Target, a glycan binding protein Y3-like domain-containing protein from Pleosporineae: MRVYSLISIAHAVSMVQAGCYVASTGLYGQSMKGADAAADDFCDDGLAGYFTEGQTKYRCFQLPNNKVEFWVGWTGSGGLSLKIDDCKKRLKDEINECSFGGESAVADWYFRVDPNWGEC

Starting nanobody, numbered sequentially along its chain: QVQLVESGGGLVQAGGSLRLSCAASGRTSIIIVMGWFRQAPGKEREFVAAIRWNGGDTYYADSVKGRFTISRDNAKNTVYLQMNSLKPEDTAVYYCAARVTASKELSASEFDYWGQGTQVTVSS

All structures and effects on binding here come from computational prediction, not from measurement.

## Round 1

What does I32->L/S103->Y, in CDR1 and CDR3, do to the starting nanobody, the first parent?

Prediction: The modelled interaction gets much weaker, and the parent stays. Binder I32 rests against target E103 and S104, while binder S103 only grazes target Y21 and E103. The variant cannot be placed reliably, so contacts do not reveal whether leucine's different branching or tyrosine's bulk is responsible.

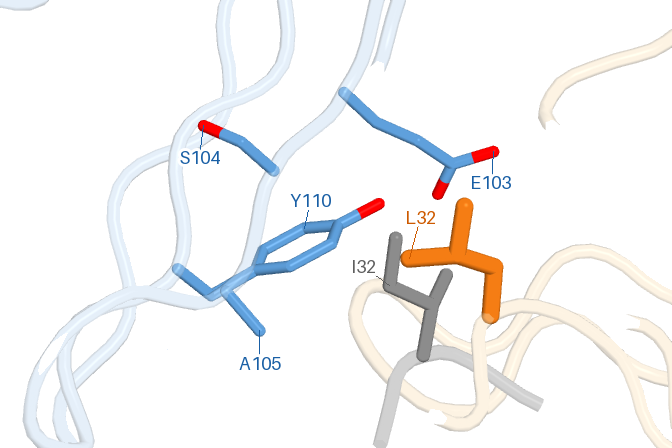
I32->L near target E103, S104 and Y110, with the old side chain gray, the new one orange and target residues blue. Dashes in these pictures mark polar contacts in a single prediction; the text goes by what most predictions agree on, which may be fewer bonds.

## Round 2

How does the binder fare with S29->H/N54->R/A102->E/S103->D, spread over all three CDRs?

Prediction: It ranks far worse and is discarded. In the parent, S29 touches target A107, N54 hydrogen-bonds to target T56, and A102 sits against target G19, C20 and Y21. Larger, charged side chains may fit poorly at 54 and 102, but no dependable complex emerges to show this.

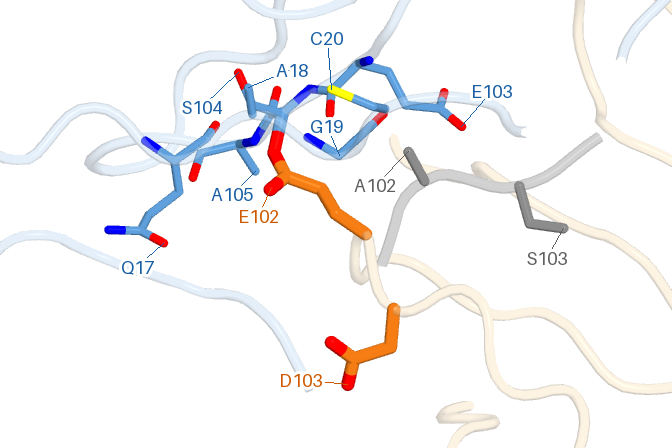
A102->E/S103->D beside target G19, C20 and E103.

## Round 3

What follows from I32->A/N54->G/A102->S/S103->T?

Prediction: Predicted binding is far weaker, leaving the parent in place. Trimming binder residues 32 and 54 probably sacrifices packing against target E103, S104 and Y110, along with the hydrogen bond to T56. The variant's position is uncertain, and no single change can be blamed.

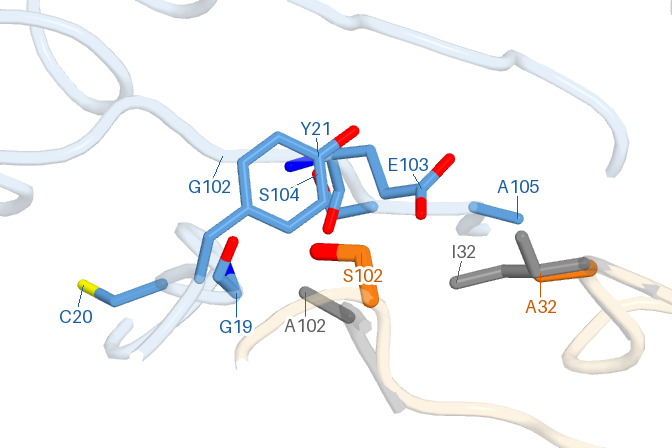
A102->S/I32->A, laid onto the parent's pose, near target G19, Y21, E103 and S104.

## Round 4

Where does I32->F/S107->G, in CDR1 and CDR3, rank?

Prediction: It ranks far better and becomes the parent. Binder F32 keeps isoleucine's contacts with target E103 and S104 and also reaches Y110, a suitable partner for an aromatic ring. Binder residue 107 has no lasting contact before or after, so F32 is the likelier cause, though it is not tested alone.

Elsewhere, binder S29 trades target A107 for a hydrogen bond to D108, and binder A102 gains contact with target E103. Binder R52 loses its hydrogen bond to target Y110 and settles against R112.

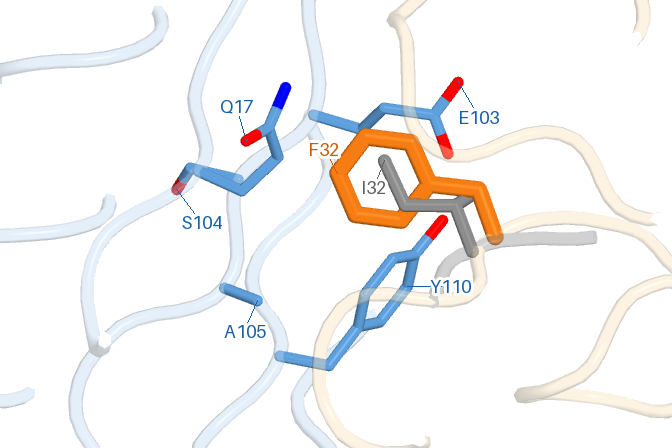
I32->F among target Q17, E103, S104 and Y110.

## Round 5

Does R27->Y/V100->L, in CDR1 and CDR3, help or hurt?

Prediction: The pair is predicted to impair binding greatly and is dropped. Binder Y27 loses arginine's faint contact with target M15, and the nanobody shifts. Its S29, I30 and L100 gain hydrogen bonds to target Q17, the latter two through the backbone, while binder S29 and G55 lose theirs to target D108 and T56. The new bonds apparently do not repay what the shift costs.

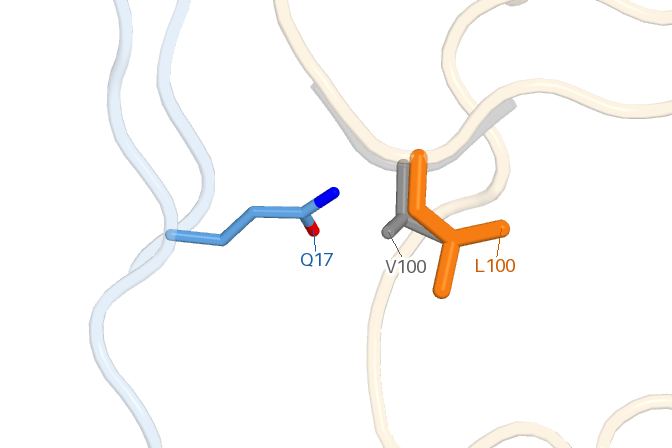
V100->L next to target Q17.

## Round 6

What is the effect of R27->Y/F32->V/A102->I/S103->D?

Prediction: The modelled interaction gets far weaker, so the parent is kept. No reliable bound arrangement is found. Valine at binder position 32 probably falls short of target Y110, and isoleucine at 102 may crowd target G19, Y21 and E103, where alanine fits.

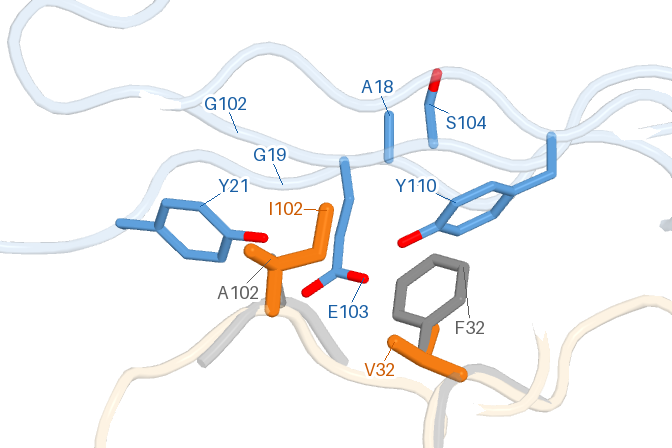
A102->I/F32->V, superimposed on the parent's pose, with target G19, Y21, E103 and Y110.

## Round 7

How does I30->K/F32->M, both in CDR1, compare with the parent?

Prediction: It ranks far worse and is set aside. Binder I30 only brushes target A105, whereas binder F32 lies against target E103, S104 and Y110. Flexible methionine may be a poor substitute for a flat ring, but the added charge could also matter, and the complex is too uncertain to tell.

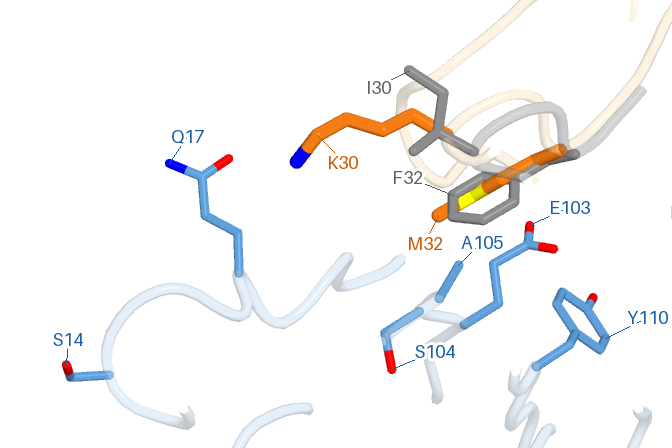
F32->M/I30->K near target Q17, E103, A105 and Y110.

## Round 8

What happens with S29->A/W53->L/N54->H/S103->K?

Prediction: Predicted binding is stronger, and all four changes carry forward. In CDR2, H54 hydrogen-bonds to target T56, which the parent's N54 merely touches, and stays against target Y110. A polar ring plausibly suits both neighbors, although its contribution is not isolated.

Binder A29 still touches target D108 without serine's hydrogen bond, L53 gives up a marginal contact with target T75, and K103 remains peripheral. The gain comes despite losing the bond from binder G55 to target T56 and the salt bridge from binder R99 to target E103, so contacts explain it only partly.

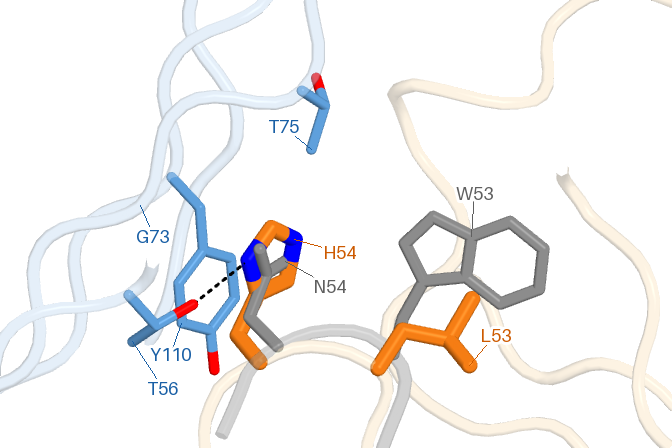
N54->H/W53->L beside target T56, T75 and Y110.

## Round 9

What does R27->V/F32->V do in CDR1?

Prediction: It is predicted to impair binding severely, and the parent stands. Binder R27 hydrogen-bonds to the backbone of target S14, and binder F32 spans target Q17, E103, S104 and Y110. Valine's short, nonpolar side chain likely replaces neither role, though the variant yields no trustworthy structure.

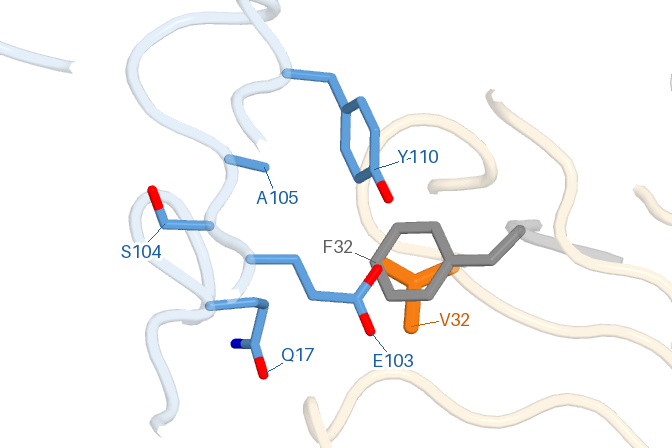
F32->V facing target Q17, E103, S104 and Y110.

## Round 10

How does the binder respond to R52->S/G55->I in CDR2?

Prediction: The modelled interaction gets much weaker, and neither change is kept. Binder R52 forms a salt bridge with target E103, despite lying against the like-charged target R112. Serine cannot supply that charge, and isoleucine at 55 may strain the loop near target T56 and W71. With no settled placement, either explanation remains possible.

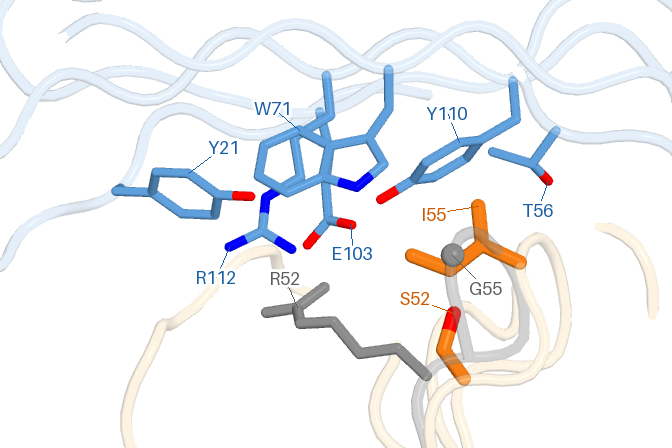
R52->S/G55->I with target T56, W71, E103 and R112.

## Round 11

What comes of V33->A/H54->F, in CDR1 and CDR2?

Prediction: The pair is predicted to improve binding, giving a new parent. Binder F54 gives up the hydrogen bond to target T56 but lies across G73, T75 and Y110, suggesting that broader packing can replace that bond. Binder I30 also moves from packing against target Q17 to a backbone hydrogen bond with it, and gains contact with T75 and A105. Binder residue 33 makes no stable target contact in either form, but could contribute by reshaping the loop.

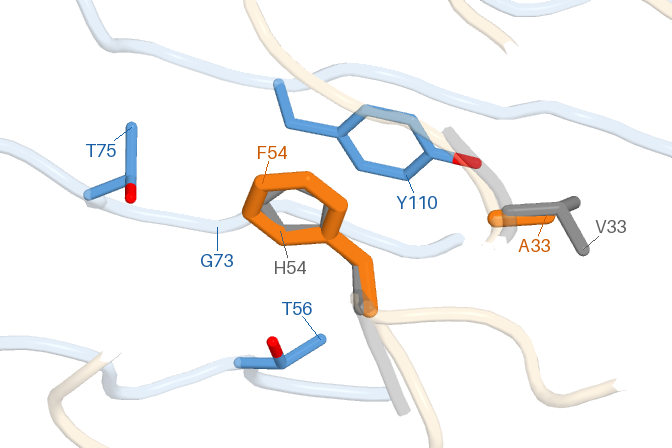
H54->F/V33->A with target T56, G73, T75 and Y110.

## Round 12

Where does A29->T/I30->Y, at adjacent CDR1 positions, rank?

Prediction: It ranks worse, so the parent remains. Binder T29 gains contact with target D108. Binder Y30 touches target M15, Q17 and A105, but loses isoleucine's packing with T75 and D108 and the backbone bond to Q17. The larger ring may draw the loop out of register, though threonine could share responsibility.

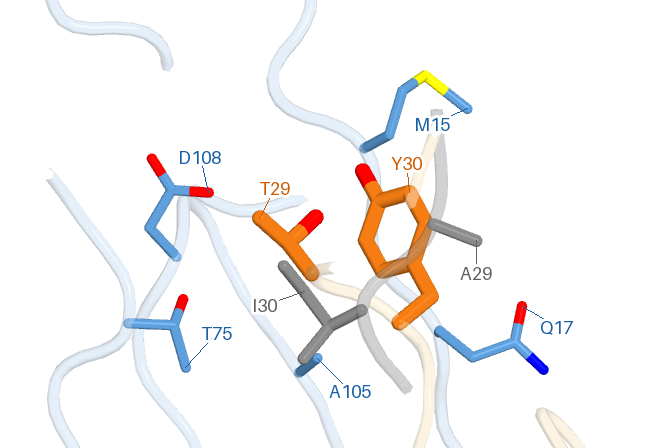
I30->Y/A29->T among target M15, Q17, T75 and D108.

## Round 13

Does I30->W/G55->L/D57->R/T101->V help or hurt?

Prediction: Predicted binding is much weaker, and the set is dropped. The variant has no convincing docked position. Tryptophan may be too large for binder I30's place by target T75, A105 and D108, while binder R57 could repel target R112. The changes also enlarge binder G55 and alter T101, which touches target M1.

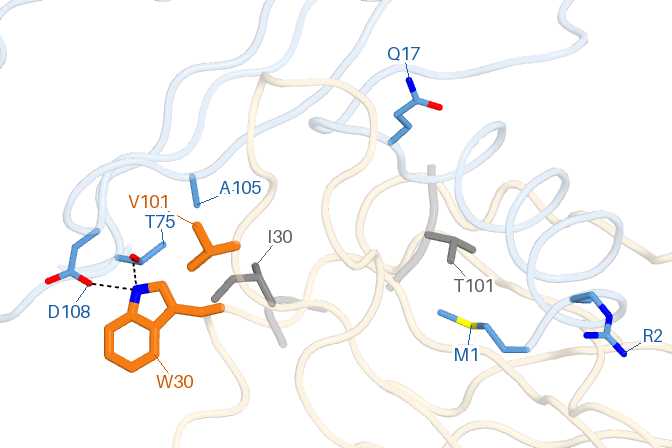
I30->W/T101->V near target M1, Q17, T75 and A105.

## Round 14

What results from F32->K/R52->N/F54->M/E105->A?

Prediction: The variant ranks far worse and is not retained. It removes the binder's rings beside target Y110 and its arginine paired with target E103, whereas binder E105 only skims target S24. Lost packing and charge pairing are plausible causes, but the new contacts cannot be resolved.

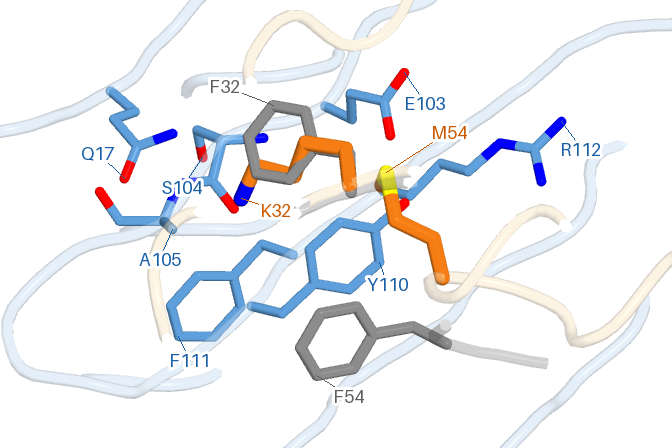
F32->K/F54->M, laid onto the parent's pose, near target E103, Y110 and R112.

## Round 15

How does A29->M/I30->V/A102->R/E105->Y compare with the parent?

Prediction: The modelled interaction gets far weaker, and the parent is unchanged. Binder A29 and E105 hardly meet the target, so suspicion falls on the other positions. Binder V30 may underfill isoleucine's site, and R102 may overfill the space by target G19, Y21 and E103. No reliable complex is available to separate these effects.

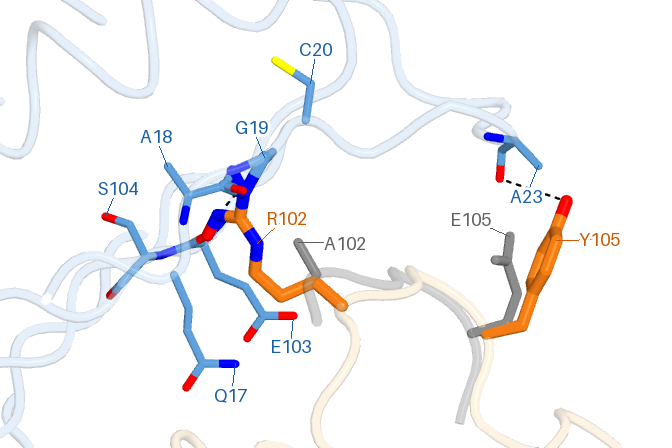
A102->R/E105->Y beside target G19, C20, A23 and E103.

## What the target favors

The best design comes from round 11 and ranks far better than the start, with a confidently predicted interface. It carries S29->A/I32->F/V33->A/W53->L/N54->F/S103->K/S107->G.

Final nanobody: QVQLVESGGGLVQAGGSLRLSCAASGRTAIIFAMGWFRQAPGKEREFVAAIRLFGGDTYYADSVKGRFTISRDNAKNTVYLQMNSLKPEDTAVYYCAARVTAKKELGASEFDYWGQGTQVTVSS

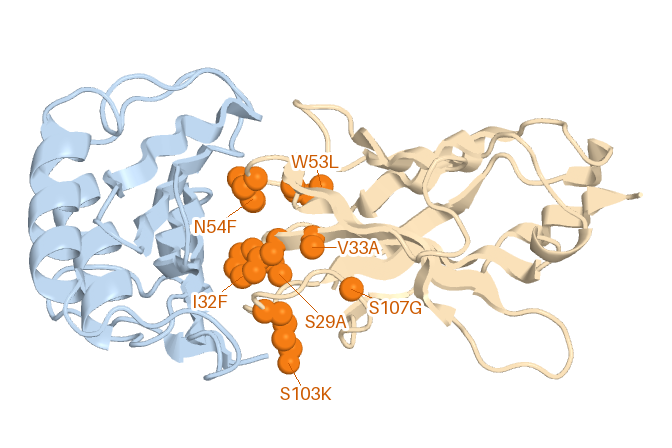
The final complex, with the target pale blue, the binder pale orange and side chains that differ from the start as orange spheres.

The predictions favor phenylalanines at binder positions 32 and 54, both against target Y110, and arginine at 52 to pair with target E103. They also favor isoleucine at 30 beside target T75, A105 and D108, and a small alanine at 102 against target G19 and Y21. Backbone hydrogen bonds link binder I30 and V100 to target Q17, and binder K103 to target E103. Binder K104, never varied, supplies a positive charge for target D114 and hydrogen-bonds to P115 and N116.

The predictions disfavor variants that replace F32 or R52, resize I30, put larger or polar residues at 102, or add bulk at G55. Every round combines changes, so each of these preferences is an inference.